The site on this target, a RusA family crossover junction endodeoxyribonuclease from Corynebacterium, posed an awkward chemical problem. It offered few large hydrophobic side chains, so a binder had to grip prolines, alanines and polar groups spread over a helix, a strand and several loops.

Target sequence: MNTITFRVHGIPATQGSKKHVGRGVMVEMNKKLPAWRKAIINTARAVAPKTPLDCPVSVETTIWVPRPKKPRFNVPATPGDLDKYLRAIGDGIEQAGIVKNDARITHWTATKHYATNTTPPGAHITITWKETQ

Starting minibinder, 68 residues: MSEIEKLREEAKRGYKDGDDIAIAVIYIIREVIESKDNPEVQKNYLENLELYKDEVPEAKRVLEIANQ

Modelled complex:
């Protein structure tokens, strides 16, 4: 069992929240996504293997989002769908060269939490795979 | 790196509750300090810091020191 683990600091952003703006044009509505994607890629490159993984992988992640002053819940059961955060992470680890294609991810374990002063905004990401294949 | 450590402490003293970008930058600066013996890792954290240089003055100052 092999692992790659890294911690991305920054403000997590969702990916895939598109809006139709006319004439068949779709735009990514999350303006914070470009910086978040770059933060994922920059951090992941430091731990990327020599050759991108071309085998089934599992990804476990915890995502810490900004905490409002008066949260309704103690976890971020708020706008910002968890699967859209995973889309940004999957594309990021592919672009960074950890995996050859995010289609190699066959298992996700994921949790949203609020950030605190001791657990800052960002994501903790662990990728696991077996030595053969 | 002691100059960068002092800048981090200055950022922590100026930090206000709910300033999530400033909190993220304070932790990126910690990673820059803690990766001093691994230049490739440190370079990647400096690039992450670059993303916020216009929003957090201490990020810009750390980058200026690192690029001397």
């Amino acid at each position: 069992m092999n692992t790659i683990t890294f911690r991305v600091h920054g403000i997590p952003a969702t990916q895939g929240s598109k809006k139709h703006v006319g004439r068949g044009v779709m735009v990514e509505m999350n303006k914070k996504l470009p910086a978040w994607r770059k933060a994922i890629i920059n951090t992941a490159r430091a731990v990327a293997p020599k050759t991108p993984l071309d085998c089934p992988v599992s990804v476990e992640t915890t995502i810490w989002v900004p905490r409002p002053k008066k949260p309704r819940f103690n976890v971020p059961a708020t706008p910002g769908d968890l699967d859209k955060y995973l889309r940004a992470i999957g594309d990021g680890i592919e672009q960074a060269g950890i995996v050859k294609n995010d289609a190699r991810i066959t298992h996700w374990t994921a949790t949203k939490h609020y950030a605190t002063n001791t657990t800052p905004p960002g994501a903790h990401i662990t990728i696991t795979w077996k030595e053969t294949q | 790196m002691s100059e960068i450590e002092k800048l981090r402490e200055e950022a922590k003293r100026g930090y206000k509750d709910g300033d999530d970008i400033a909190i993220a930058v304070i932790y990126i600066i910690r990673e820059v300090i803690e990766s001093k013996d691994n230049p490739e890792v440190q370079k990647n954290y400096l690039e992450n810091l670059e993303l916020y240089k216009d929003e957090v003055p201490e990020a810009k100052r750390v980058l200026e020191i690192a690029n001397q």

Nothing was measured: all structures and effects on binding were computed. Each variant was made from, and compared with, the best design so far, called the parent sequence.

## Variant 1: Y45→L

Y45, on the binder's third helix, only grazed target R7 and T43. Predicted binding deteriorated after Y45→L, and the mutation was dropped. The variant could not be placed reliably on the target, and the tyrosine's faint contacts did not explain the loss.

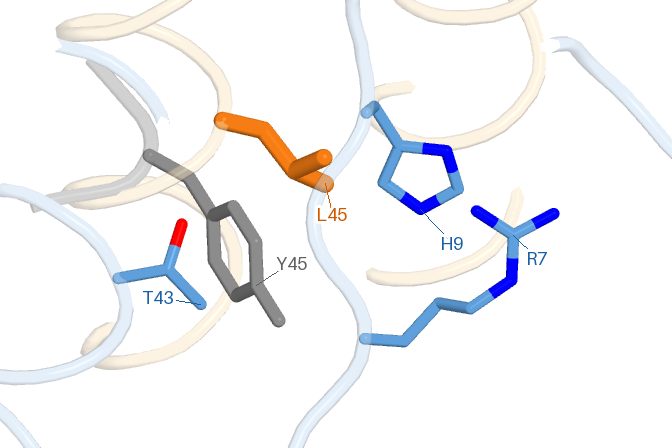
Y45→L beside target R7, H9 and T43, with the old side chain gray, the new one orange and target residues blue. Only one of the repeated predictions is pictured each time, with dashes for its possible hydrogen bonds; a bond that most other predictions lack is treated as absent in the text.

## Variant 2: Y27→Q

Y27, on the binder's second helix, lay against target H9 and P120 and hydrogen-bonded to the backbone of N117. In the parent sequence, Y27→Q seemed unfavorable to modelled binding. No dependable complex emerged, but glutamine probably could not replace the ring's broad face against histidine and proline.

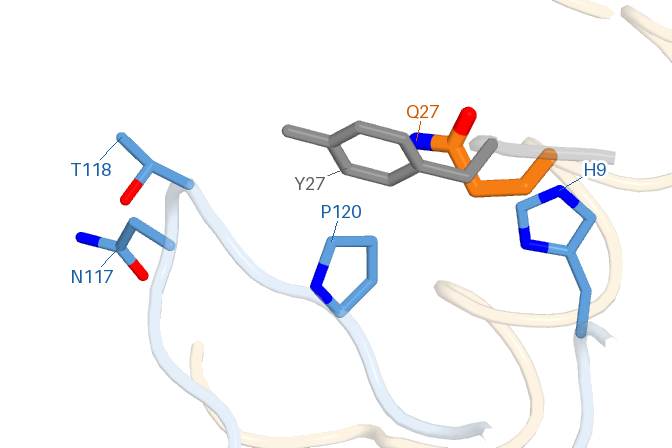
Y27→Q with target H9, N117, T118 and P120.

## Variant 3: Y52→H

Y52, on the binder's third helix, brushed target H9, G10 and I11. The Y52→H variant was predicted to be about as effective a binder as the parent sequence, which was retained. Its placement was uncertain, though a smaller ring may have sufficed for so marginal a contact.

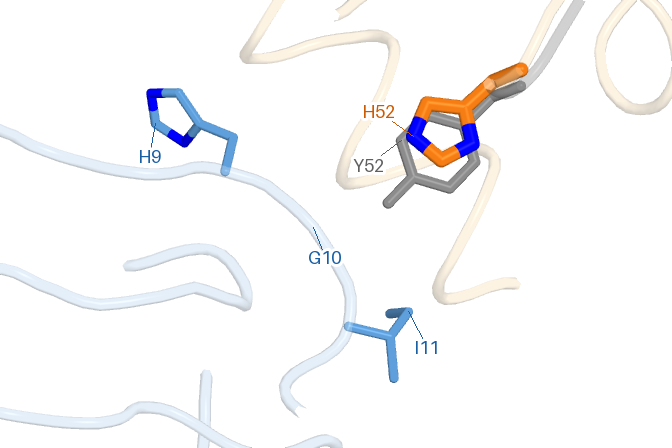
Y52→H near target H9, G10 and I11.

## Variant 4: Y27→V

Y27→V put a short, branched side chain in place of the ring that met target H9, P120 and the N117 backbone. Computed binding deteriorated, and no trustworthy pose was found. Since polar and hydrophobic replacements both fell short, tyrosine's reach and flat shape probably mattered.

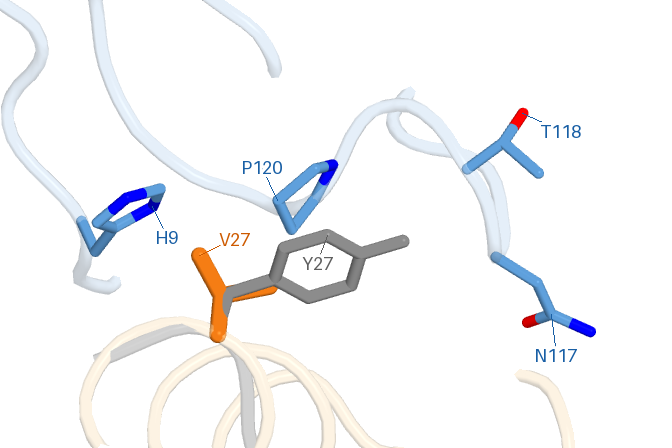
Y27→V overlaid on the parent's pose, with target H9, N117, T118 and P120.

## Variant 5: L51→Y

L51, on the binder's third helix, rested on A35, K38 and A39 of the target helix. L51→Y appeared unfavorable to predicted binding, so leucine stayed. The new contacts could not be established, but a long, rigid ring may have fitted poorly between the helices.

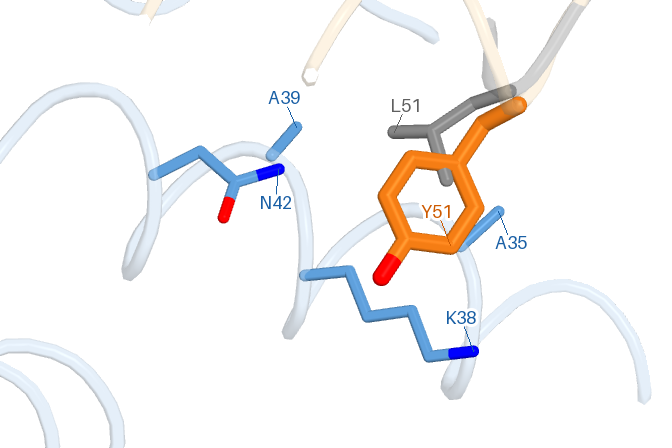
L51→Y overlaid on the parent's pose, with target A35, K38, A39 and N42.

## Variant 6: D20→E and N48→W

Binder D20, on the second helix, touched target P66 and P121, while binder N48, on the third, touched target A39. The variant combining D20→E and N48→W was predicted to be a weaker binder and had no well-defined pose. Tryptophan may have crowded the target helix, although the effects of the two mutations could not be separated.

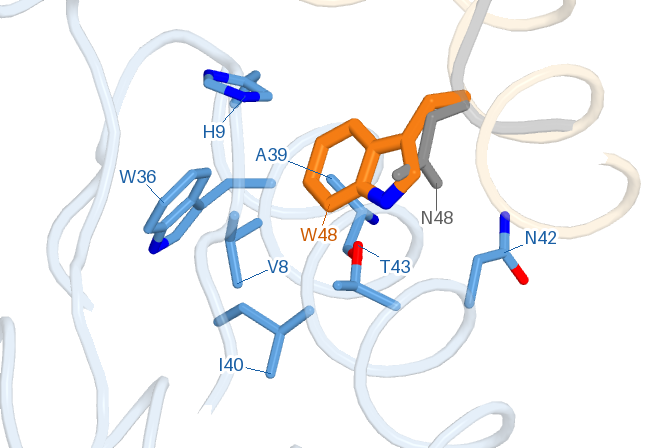
N48→W overlaid on the parent's pose, with target residues including A39, N42 and T43.

## Variant 7: Y45→D and Y52→N

Y45→D and Y52→N replaced two third-helix rings that lightly touched the target, the first at R7 and T43 and the second at H9, G10 and I11. Modelled binding deteriorated, leaving the starting design as the parent sequence. No reliable pose offered an explanation, though aspartate and asparagine both tend to destabilize helices.

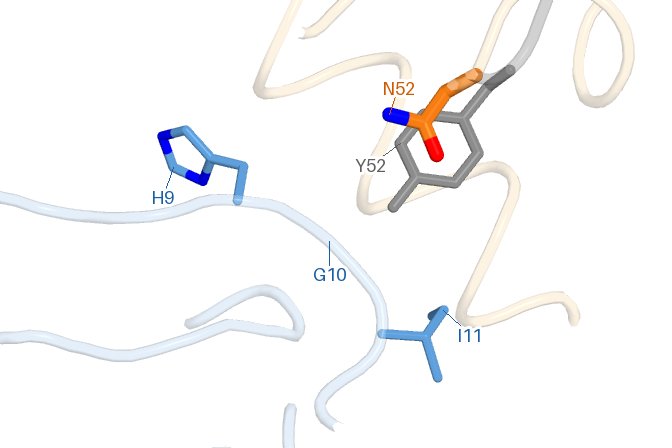
Y52→N overlaid on the parent's pose, with target H9, G10 and I11.

## Variant 8: A24→I

A24, on the binder's second helix, contacted only target G10. A24→I appeared highly favorable to predicted binding and entered the parent sequence.

Isoleucine reached target H9, I11 and P121 as well as G10. Because glycine has no side chain, it probably left a hollow that alanine's methyl group could not fill. Elsewhere, binder E47 gained a salt bridge with target R45, while binder Y27 lost its hydrogen bond to the target's N117 backbone.

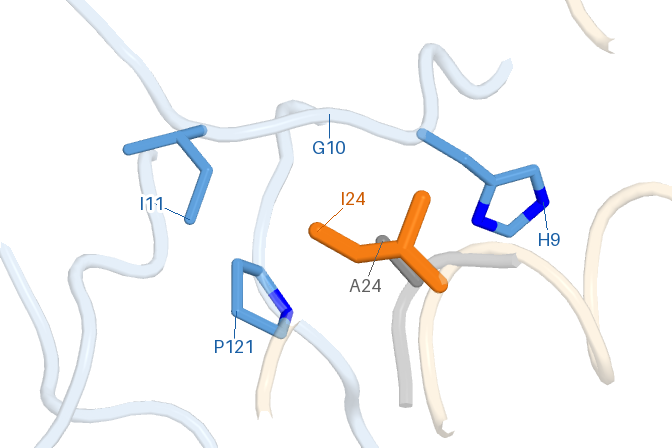
A24→I among target H9, G10, I11 and P121.

## Variant 9: D20→Y and I23→V

On the binder's second helix, D20 met target P66 and P121, and I23 met target P120. With D20→Y and I23→V, the variant was computed to be a weaker binder and was set aside.

Tyrosine kept both proline contacts, reached target A115 and hydrogen-bonded to its backbone, while valine still touched P120. These contacts did not account for the decline. Valine's smaller surface and lower helix propensity may have contributed, but that mutation was not tested alone.

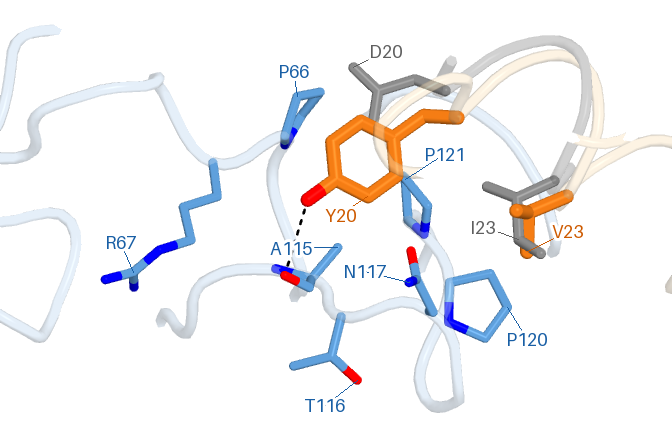
D20→Y and I23→V with target residues including P66, A115, P120 and P121.

## Variant 10: N48→Q

In the parent sequence, binder N48 now sat against target A39 and hydrogen-bonded to N42 and T43. Predicted binding deteriorated sharply after N48→Q.

Glutamine kept the A39 contact and the T43 bond but lost the bond to N42. A new hydrogen bond from binder N44 to the target's N42 backbone did not compensate. One extra methylene probably pushed the amide out of position, consistent with a tight site that might also have excluded tryptophan.

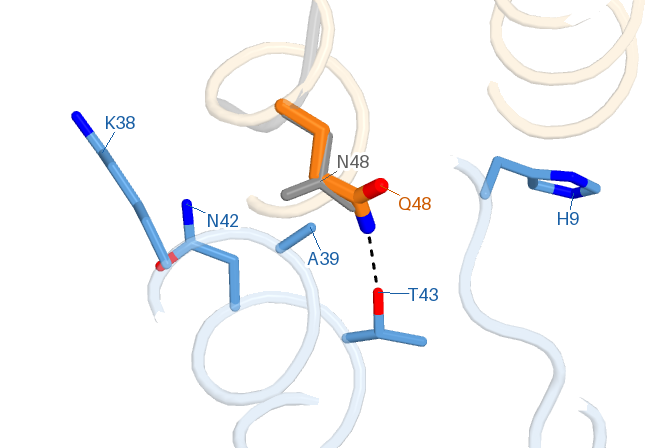
N48→Q facing target H9, K38, A39, N42 and T43.

## Variant 11: I23→L

Binder I23 leaned on target P120 alone. I23→L seemed favorable to computed binding and was carried forward alongside I24.

Leucine touched both P120 and N117 of the target, and binder D17 also settled against N117. Branching farther from the backbone may have suited this loop, and leucine generally favors helices. The gain came despite third-helix losses: binder N44 left target A46, binder L51 left target K38, and binder E47 lost its salt bridge with target R45.

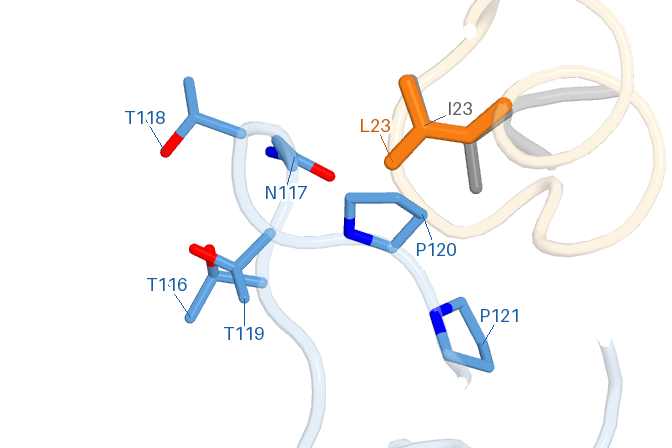
I23→L beside the target loop from T116 to P121.

## Variant 12: Y15→W and L23→F

Y15, in a binder loop, touched and hydrogen-bonded to target N117, while binder L23 contacted target N117 and P120. The variant carrying Y15→W and L23→F was expected to be a weaker binder and was not kept.

Tryptophan stayed against N117 without the hydrogen bond, and phenylalanine spread across target N117 through P120. Binder D17 lost both its bond and its packing with N117, and binder D20 left target P66. The larger rings, either or both, may have disturbed the polar network around N117.

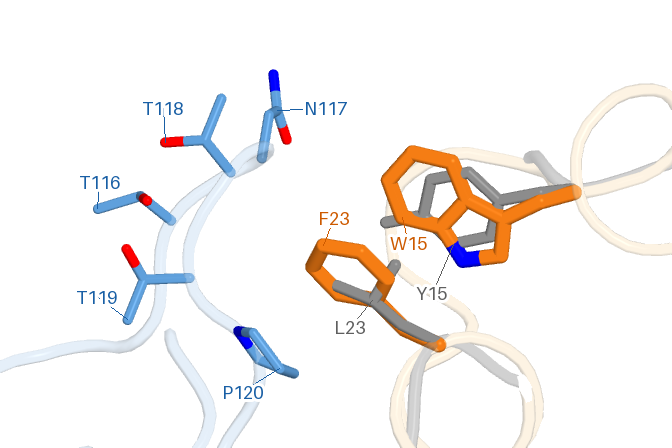
Y15→W and L23→F along target T116 to P120.

## Variant 13: D20→Y and N44→F

Binder D20 lay against target P66 and P121, and N44, on the binder's third helix, against target N42. Modelled binding improved after D20→Y and N44→F, and both joined the parent sequence.

Tyrosine covered target P66, R67, A115 and P121 and hydrogen-bonded to the R67 backbone. Phenylalanine rested on target R45 and A46, while binder E31 ceased packing against target H9. Aromatic rings suit prolines, alanines and arginine's long side chain, so either mutation could have helped. Tyrosine had fared differently with its earlier partner, and the credit here belonged to the pair.

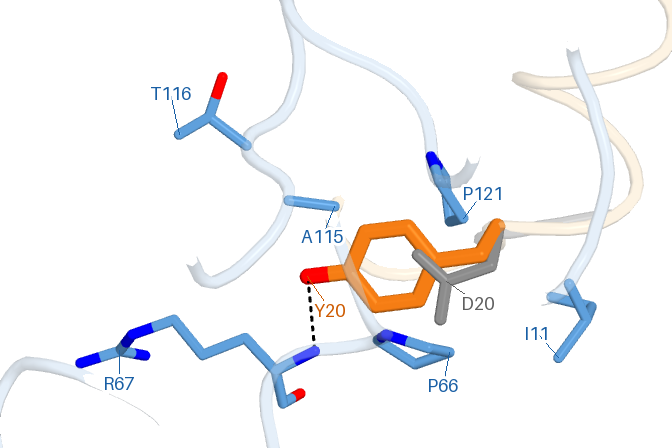
D20→Y with target residues including P66, R67, A115 and P121.

## Variant 14: L23→E

L23→E introduced a charge where the binder's leucine met target N117 and P120. It appeared strongly unfavorable to predicted binding and was discarded. No credible pose remained to inspect, but burying a carboxylate against proline would probably have cost it its water without supplying a countercharge.

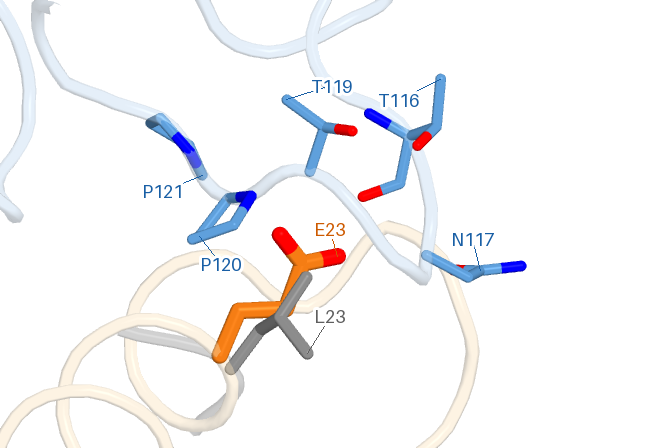
L23→E overlaid on the parent's pose, with target residues including N117 and P120.

## Variant 15: D17→T and I24→L

Binder loop residue D17 touched and hydrogen-bonded to target N117, and binder I24 covered target H9, G10, I11 and P121. The variant with D17→T and I24→L was predicted to be a weaker binder than the parent sequence.

Threonine kept the contact but not the bond. Leucine met the same residues as isoleucine, while binder E31 lost a hydrogen bond to target H9. The missing bonds were a plausible cause, although a poorer fit by leucine could not be excluded.

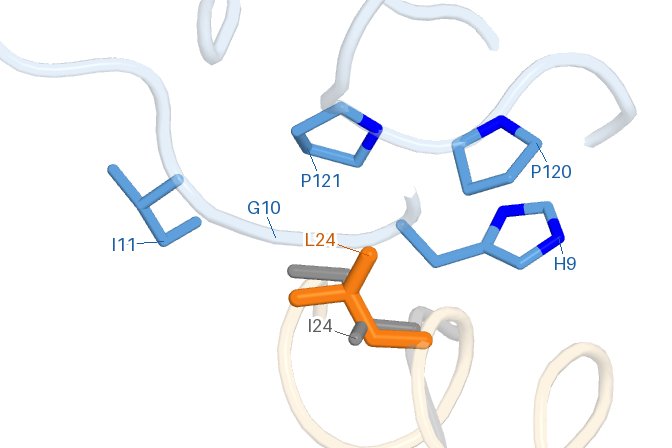
I24→L among target H9, G10, I11, P120 and P121.

## Variant 16: Y20→E

Binder Y20 contacted target P66, R67, A115 and P121 and bonded to the R67 backbone. Computed binding deteriorated after Y20→E, so tyrosine stayed. Glutamate preserved the hydrogen bond and both proline contacts but no longer packed against R67 or A115, suggesting that the ring's surface mattered in this parent sequence.

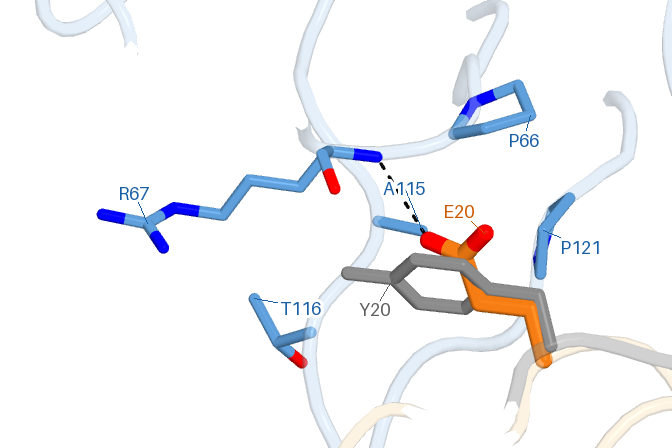
Y20→E with target P66, R67, A115, T116 and P121.

## What the predictions favored

The best design was variant 13, which carried D20→Y, I23→L, A24→I and N44→F and was predicted to bind far better than the start, with a confidently modelled interface.

Final sequence: MSEIEKLREEAKRGYKDGDYIALIVIYIIREVIESKDNPEVQKFYLENLELYKDEVPEAKRVLEIANQ

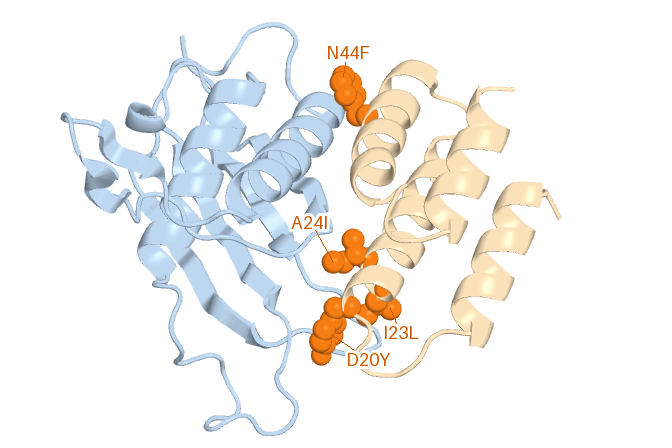
The final complex, with the target pale blue, the binder pale orange and side chains that differ from the start as orange spheres.

The predictions favored a hydrophobic face on the binder's second helix: isoleucine at 24 over target G10, leucine at 23 against target N117 and P120, and tyrosine at 27 against target H9 and P120. Tyrosine at 20 and phenylalanine at 44 were favored together. Around these sat precise polar contacts, with binder N48 bonding to target N42 and T43, and binder Y15, D17 and the G18 backbone bonding to target N117.

In the binder, the predictions argued most strongly against glutamate at 23 and glutamine at 48. They also disfavored removing the rings at 20, 27 or 45, placing tyrosine at 51, and paired mutations that sacrificed hydrogen bonds to target N117.